# Mutating a Minibinder Against a DUF1439 Domain Protein

The target is a DUF1439 domain-containing protein from Oceanospirillaceae, and the binder is a 73-residue minibinder. Every structure and outcome below is computed, not measured, so real binding could turn out differently.

Target sequence: MKKIYAALTGPRSALLLIMVLASAVSDAYEMRVSELQLQQALNERMPLIQQRGIFTLTLTQPQLTLLKDHQRAQIRAHARVVTRIGLQSQGMVTVDGKVRYQKDNYSFFIDDARVTELDLKGLSASLQPQLISILQNAVVPEMEKQPVYTLSDQEMTQAMARMMLQDVRIEGNEVVLELNPF

Starting binder sequence: DDDFDFDFDDDFDLDFDNEEPRRVVREVMEEGDDDDSYYSAEDLFDLAVAILNVLIRAARILKHYLPQRARNQ

Predicted starting complex, target first:
Amino acid sequence: MKKIYAALTGPRSALLLIMVLASAVSDAYEMRVSELQLQQALNERMPLIQQRGIFTLTLTQPQLTLLKDHQRAQIRAHARVVTRIGLQSQGMVTVDGKVRYQKDNYSFFIDDARVTELDLKGLSASLQPQLISILQNAVVPEMEKQPVYTLSDQEMTQAMARMMLQDVRIEGNEVVLELNPF
Amino acid sequence: DDDFDFDFDDDFDLDFDNEEPRRVVREVMEEGDDDDSYYSAEDLFDLAVAILNVLIRAARILKHYLPQRARNQ
């Protein structure tokens, strides 16, 4: 009988094994969310109804488009604005913005938000430019300074995502969540 | 049902503690000079926030797709 392990294994064999394992650990992992999946998720959250001050804004029929070349997500929706004094306006609104993940604080931001279409019938000709100016000069700058979502360190799955998530980007018709277990 | 995760709900609120947004809104309203506006600066600011909130809600959908293997299985 007898037989012996001849295959092992000095300190140098252990170093080689460690180097091989380290190489295997460097593989990146991606989660991809399609434009269709995002569209369906957005549809399930409609109508989006917001009461702010004297306004009730209702958004319906959202159309989400991923603009790969600009790293922007665009949403076009039908908007209905109603005030407490009975004034009504409706039409189309189109907005877009850049989604950014900041790894250092585990937070998602929206950068450079823009209103590219604001066609609300029933608003005076001077109010729409004022509203666009307020959007672009008062709201967007503050929006860029605040995360829209921060990964929690108190929930195990999100805590792991904080360690792994490296980037969020748009490729083709997909949002790509790049994960790397450094 | 426990299969639905509602962590995408609407807890986000923009923070407007500083005076800069209010100053900008006043400047816009003064430049507009449309007299009989039935809408105050704050009214138009509120509407502006509501319009951009759709981008915020859309971006928060992404947290639904973060790795949550234990919950999504």

The starting binder has an acidic N-terminal loop, a short first helix and a long second helix. In the loop, D13 forms a salt bridge with the target's R52, while F12 and L14 rest against target V148 and M143. The first helix places V25 and V28 against I134, on a target helix. The second helix does most of the work, running between target helices (L131, L135, V139) and target strands (F55, V95, I110). Each step below mutates the working design, meaning the best one so far.

## R71K

Q: R71 lies near the end of the binder's second helix. What does lysine do there?

A: The modelled interface stays level, and the working design is unchanged. Neither R71 nor K71 has a steady contact with the target. Both side chains are positively charged, so the swap probably changes little.

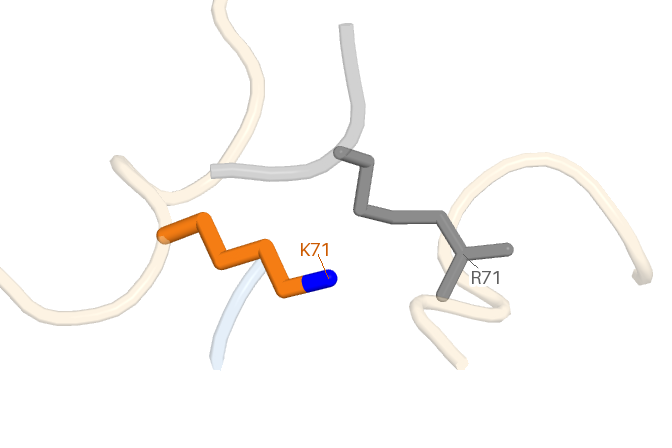
Close-up of R71K, with the old binder laid onto the new pose, the old side chain gray and the new one orange; target residues would be blue, but none is close enough to be drawn. Throughout, dashed lines are the polar contacts of just the one model drawn; a bond that most other predictions lack is treated as absent in the text.

## L14A, V28K and L55R

Q: One mutation falls in the loop, one in the first helix and one in the second. How does the trio fare?

A: The modelled interface deteriorates drastically, and the mutations are dropped. L55 had nestled among the target's V95, D96, I110 and M143, V28 against S133 and I134, and L14 against M143 and Q146. With all three changed, the model no longer settles on a clear binding arrangement. Putting two positive charges into largely greasy surroundings is a likely cause, but the step cannot separate the three.

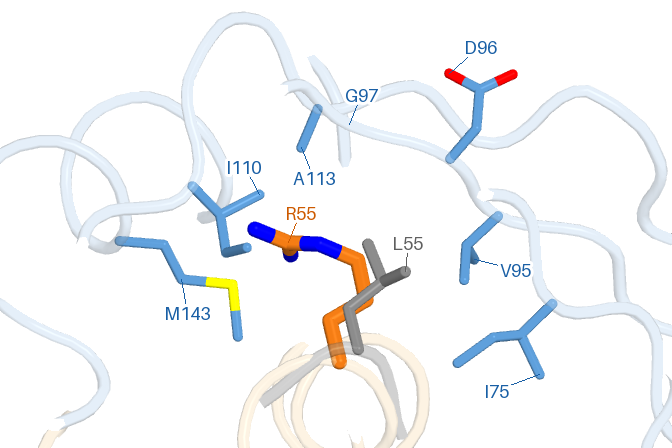
Close-up of L55R with target residues I75, V95, D96, G97, I110, A113 and M143.

## L52M

Q: L52 faces the target's L135, V139 and M143 from the second helix. What does methionine change?

A: The modelled interface improves greatly, and L52M joins the working design. M52 keeps L135 and V139 but loses M143, so its own contacts don't explain the gain. Elsewhere, binder D46 gains a salt bridge with target R52, which may contribute.

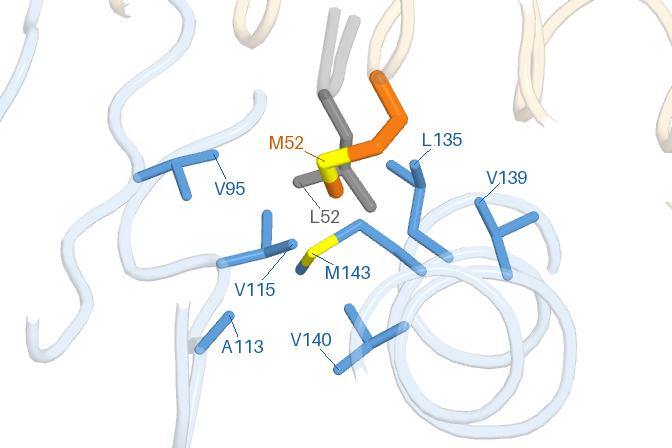
Close-up of L52M with target residues V95, A113, V115, L135, V139, V140 and M143.

## D15Q, L47Q and R57M

Q: D15 is in the loop, while L47 and R57 are on the second helix. What happens when all three change?

A: The modelled interface deteriorates drastically, and the working design stands. Q15 keeps the hydrogen bond to target Q146, which comes from the binder's backbone. Q47 still touches F55, V81 and L131, but it now presents a polar group to greasy neighbors, a plausible source of trouble. M57 loses R57's hydrogen bond to the backbone of I49, and D46's salt bridge with R52 disappears too. The blame remains shared.

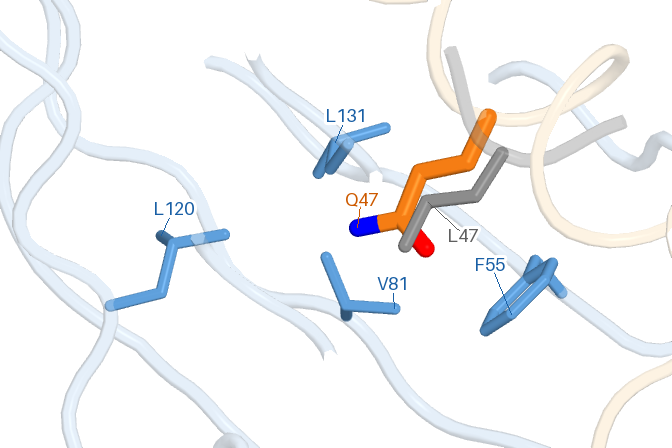
Close-up of L47Q with target residues F55, V81, L120 and L131.

## F8L, P21A and R71K

Q: R71K returns, now with a loop mutation and one at the start of the first helix. Does the trio help?

A: No, the modelled interface deteriorates, and nothing is carried forward. F8 had touched target R45, and L8 finds no steady partner. P21 had leaned on E142, whereas A21 only grazes A138. K71 loses R71's contact with T157. Smaller side chains at 8 and 21 may leave the surface less well covered, though no single mutation can be singled out.

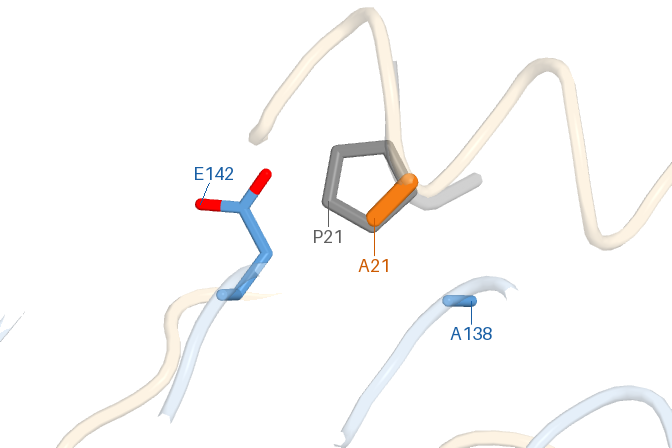
Close-up of P21A with target residues A138 and E142.

## L44M, R60Q and L66A

Q: Three positions on the second helix change, one of them to a much smaller residue. What follows?

A: The modelled interface barely shifts, and the working design stays. M44 keeps target L127 and trades I134 for L131. Q60 retains the side-chain hydrogen bond to the backbone of V148. A66 gives up F108 and L151 and only brushes L177. Why that loss goes unpunished isn't clear from the contacts.

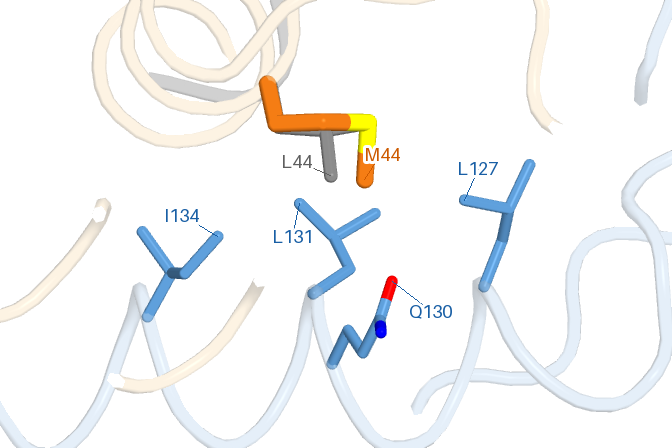
Close-up of L44M with target residues L127, Q130, L131 and I134.

## L55F, P67I and A70F

Q: Three second-helix positions receive bulkier greasy residues. How does the interface respond?

A: The modelled interface improves, and all three mutations enter the working design. F55 keeps the target's L59, V93 and V95 and adds I75. P67 had only skimmed T157 and Q158, while I67 settles against L151, Q158 and A161. F70 leaves T157 for M31, A161, M164 and L179. The added greasy bulk probably suits this surface, but the three share the credit.

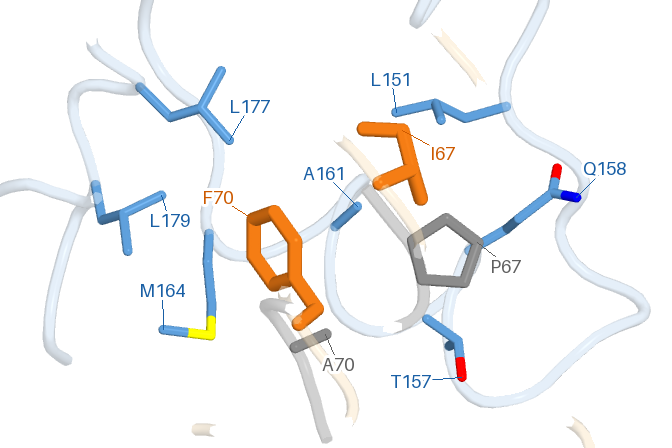
Close-up of A70F and P67I with target residues L151, T157, Q158, A161, M164, L177 and L179.

## D7T, V25E and I67L

Q: A loop residue loses its charge, a first-helix valine gains one, and I67 becomes leucine. Which way does this go?

A: Neither way: the modelled interface is about as good as before, and the working design is kept. T7 makes only faint contact with target E155 and Q158. E25 loses I134, though V24 picks that residue up, which may offset the loss. L67 holds L151 and Q158 but not A161.

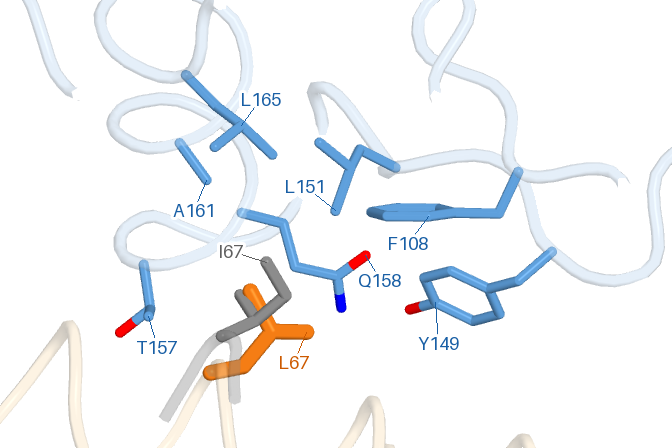
Close-up of I67L with target residues F108, Y149, L151, T157, Q158, A161 and L165.

## V54L

Q: V54 sits mid-helix against the target's Q50, L57 and L59. Does a longer greasy side chain pay off by itself?

A: Not noticeably; the modelled interface is essentially unchanged, so V54 stays. L54 keeps all three neighbors and adds L48 and I49. The contacts give no clear reason why this extra reach earns nothing.

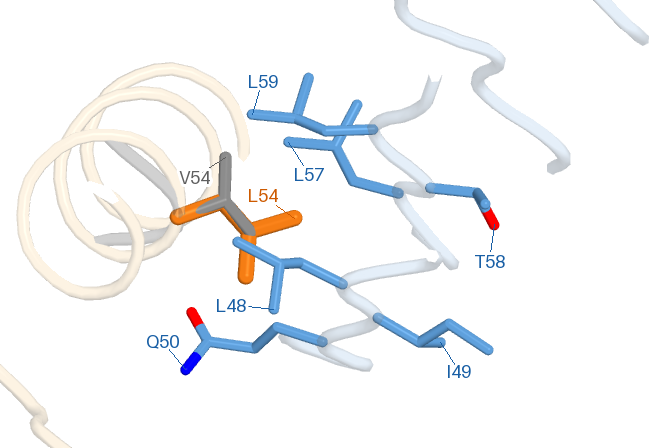
Close-up of V54L with target residues L48, I49, Q50, L57, T58 and L59.

## P21A, A48M and R60L

Q: P21A reappears beside two second-helix mutations. Is the result any different?

A: The modelled interface deteriorates again, and the working design holds. A21 loses E142 and only grazes A138. M48 keeps I134 and L135 and adds L131. L60 still touches Y149 but loses R60's hydrogen bond to the backbone of V148. Leucine's side chain cannot form such a bond, which may matter here, but the mutations are not separated.

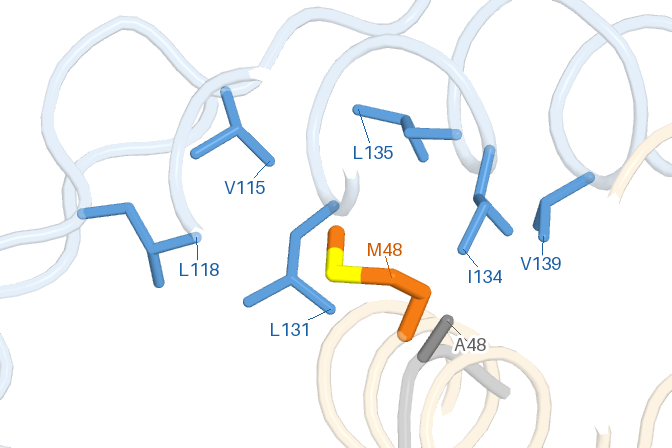
Close-up of A48M with target residues V115, L118, L131, I134, L135 and V139.

## D7L, I61D and R71Y

Q: Here a greasy residue becomes acidic, while two charged ones become greasy or aromatic. What is the net effect?

A: Almost none: the modelled interface ranks level, and nothing is adopted. D61 gives up target L42 and L48 but forms a salt bridge with R45, and that attraction may balance the loss. Y71 reaches M156, T157 and M160, where R71 only grazed T157. L7 just brushes E155.

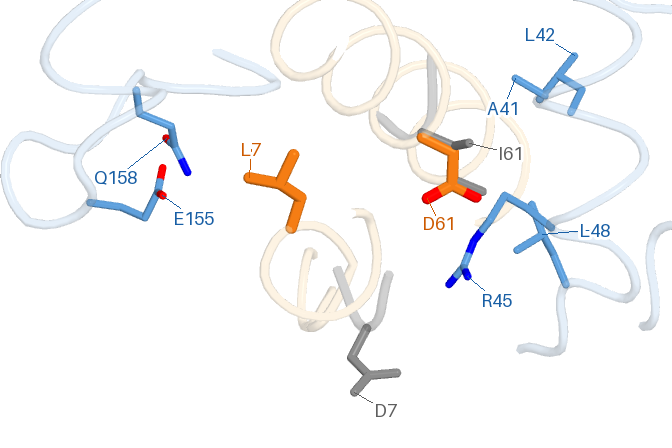
Close-up of I61D and D7L with target residues A41, L42, R45, L48, E155 and Q158.

## V24I, V54L and K63I

Q: V54L gets a second chance, with isoleucine at 24 in the first helix and 63 in the second. Does the company matter?

A: This time the modelled interface improves, and all three mutations are carried forward. I24 keeps the target's N137 and A138, and I63 keeps F108 and Y149. L54 holds Q50, L57 and L59 while adding L48, I49 and T58. V54L alone left the ranking level, so it doesn't account for the gain by itself. Slightly fuller greasy coverage may help, but the split between the three is unknown.

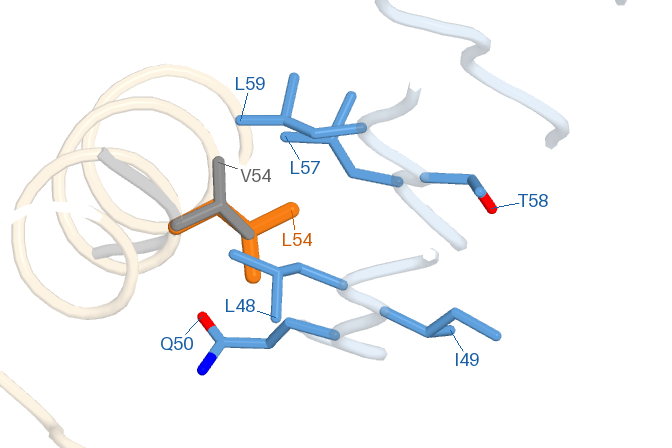
Close-up of V54L with target residues L48, I49, Q50, L57, T58 and L59.

## D15L, R57V and Y65F

Q: Two charges and a hydroxyl group are removed. Are they missed?

A: Apparently not, since the modelled interface holds steady; the working design stays as it is. L15 keeps the backbone hydrogen bond to Q146. V57 remains near L48 but loses the bond to the backbone of I49. F65 keeps all of Y65's neighbors: V33, Q37, L38 and A41. The aromatic ring probably matters more than the hydroxyl at 65.

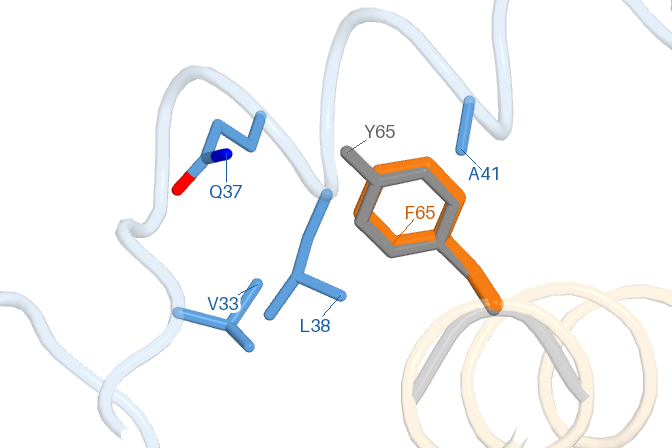
Close-up of Y65F with target residues V33, Q37, L38 and A41.

## L62Y, H64K and Q73M

Q: The C-terminal end of the binder takes three mutations. Do the new side chains earn their place?

A: Not by this measure: the modelled interface is neither better nor worse, and they are set aside. Y62 loses target L42 but reaches L66, A73, V99 and V175. K64 stays beside Y149 without H64's hydrogen bond to it. M73 adds L179 to M31 and M164. Gains and losses may simply cancel, as binder D10 also loses its salt bridge with R45.

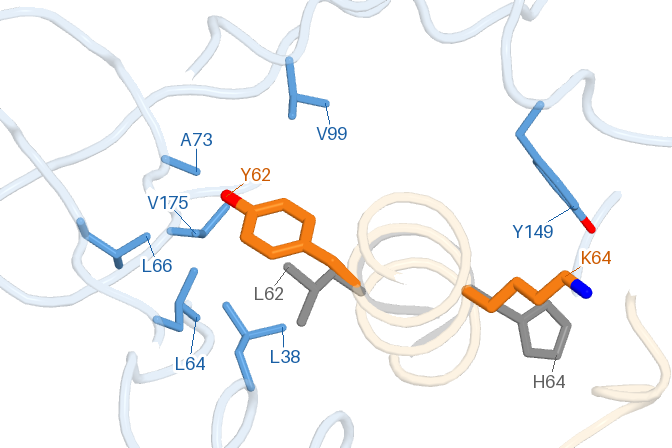
Close-up of L62Y and H64K with target residues L38, L64, L66, A73, V99, Y149 and V175.

## L54V, I63V and Q68R

Q: Positions 54 and 63 are trimmed to valine, and Q68 becomes arginine. What is the cost?

A: No clear cost appears; the modelled interface stays on par, and the working design remains. V54 loses L48, I49 and T58, while V63 keeps F108 and Y149. Residue 68 merely grazes T157 either way. Both trimmed side chains are still greasy, which may be why the change is tolerated.

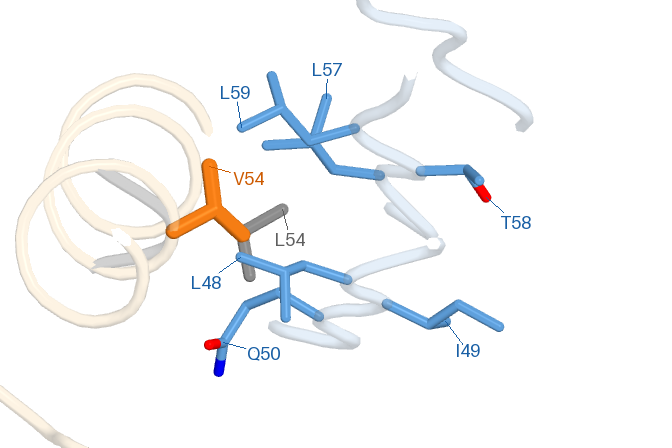
Close-up of L54V with target residues L48, I49, Q50, L57, T58 and L59.

## A58L

Q: A58 lightly touches the target's L42, L48 and I75. Does filling that space with leucine help?

A: The modelled interface shows no real change, so A58 stays. L58 presses firmly against the same three residues, while neighboring L54 loses I49. The contacts don't explain why the closer fit brings no benefit.

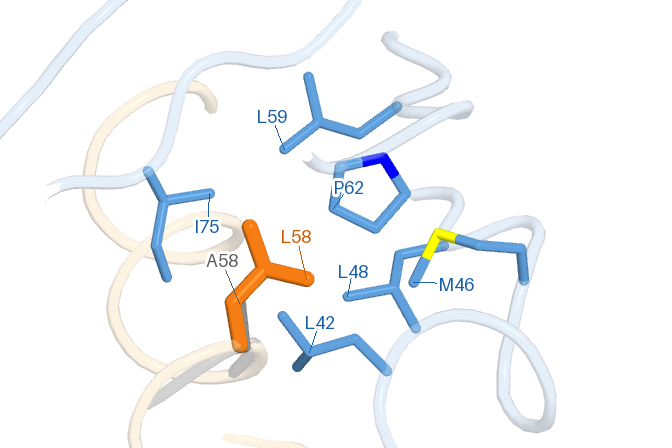
Close-up of A58L with target residues L42, M46, L48, L59, P62 and I75.

## F16I, V25F and F70I

Q: Two phenylalanines become isoleucine, and a valine becomes phenylalanine. Is this a fair trade?

A: The modelled interface deteriorates, and the trio is rejected. I16 keeps V139 and E142, and F25 keeps I134. I70 holds M31, A161, L177 and L179 but loses M160, M164 and L165. Isoleucine is smaller than phenylalanine and may cover this patch less fully, though the other two mutations could also contribute.

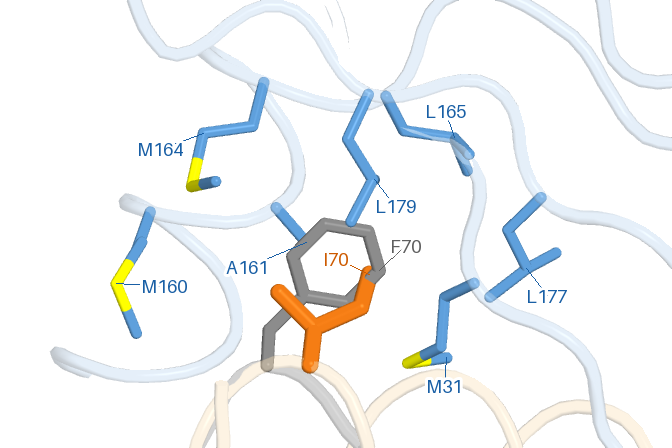
Close-up of F70I with target residues M31, M160, A161, M164, L165, L177 and L179.

## The best design

The best design carries V24I, L52M, V54L, L55F, K63I, P67I and A70F. Its modelled interface is greatly improved over the start, and the predicted pose is confident.

Final binder sequence: DDDFDFDFDDDFDLDFDNEEPRRIVREVMEEGDDDDSYYSAEDLFDLAVAIMNLFIRAARILIHYLIQRFRNQ

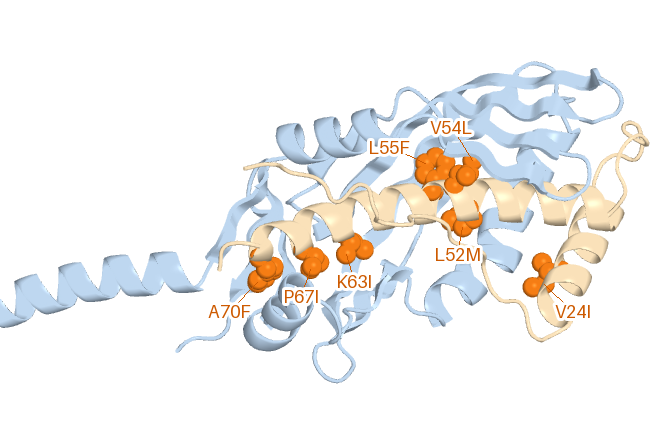
The whole final complex, with the target pale blue, the binder pale orange, and the side chains that differ from the start shown as orange spheres.

## What this target wants from a binder

The predictions favor a long helix with a greasy face. Position 52 offers the clearest lesson, because methionine beats leucine there on its own. Positions 55, 67 and 70 appear to suit large greasy side chains: phenylalanine at 55 and 70, and isoleucine or leucine at 67. The evidence for 55 and 70 comes only from combined mutations. At 54, valine and leucine both serve, and at 65 an aromatic ring seems to be enough.

Polar or charged residues look risky where the target is greasy. L47Q is the main suspect in its failed step, since other changes at 15 and 57 were later tolerated together, and L55R belongs to another failure. The rule has limits: V25E and I61D both sat in steps that held level, the latter with a new salt bridge to R45.

P21 seems worth keeping, as both steps with P21A fell back, though never with that mutation alone. At 60, a side chain that can hydrogen-bond to the backbone of V148 looks sensible: glutamine was tolerated, while leucine came in a losing trio. The loop's D10 and D13 pair with the target's R45 and R52 in the final model. Neither was mutated, so keeping them is a reasonable precaution, not a tested rule.

Finally, extra contact is no guarantee. A58L and V54L each added contact alone without a predicted gain.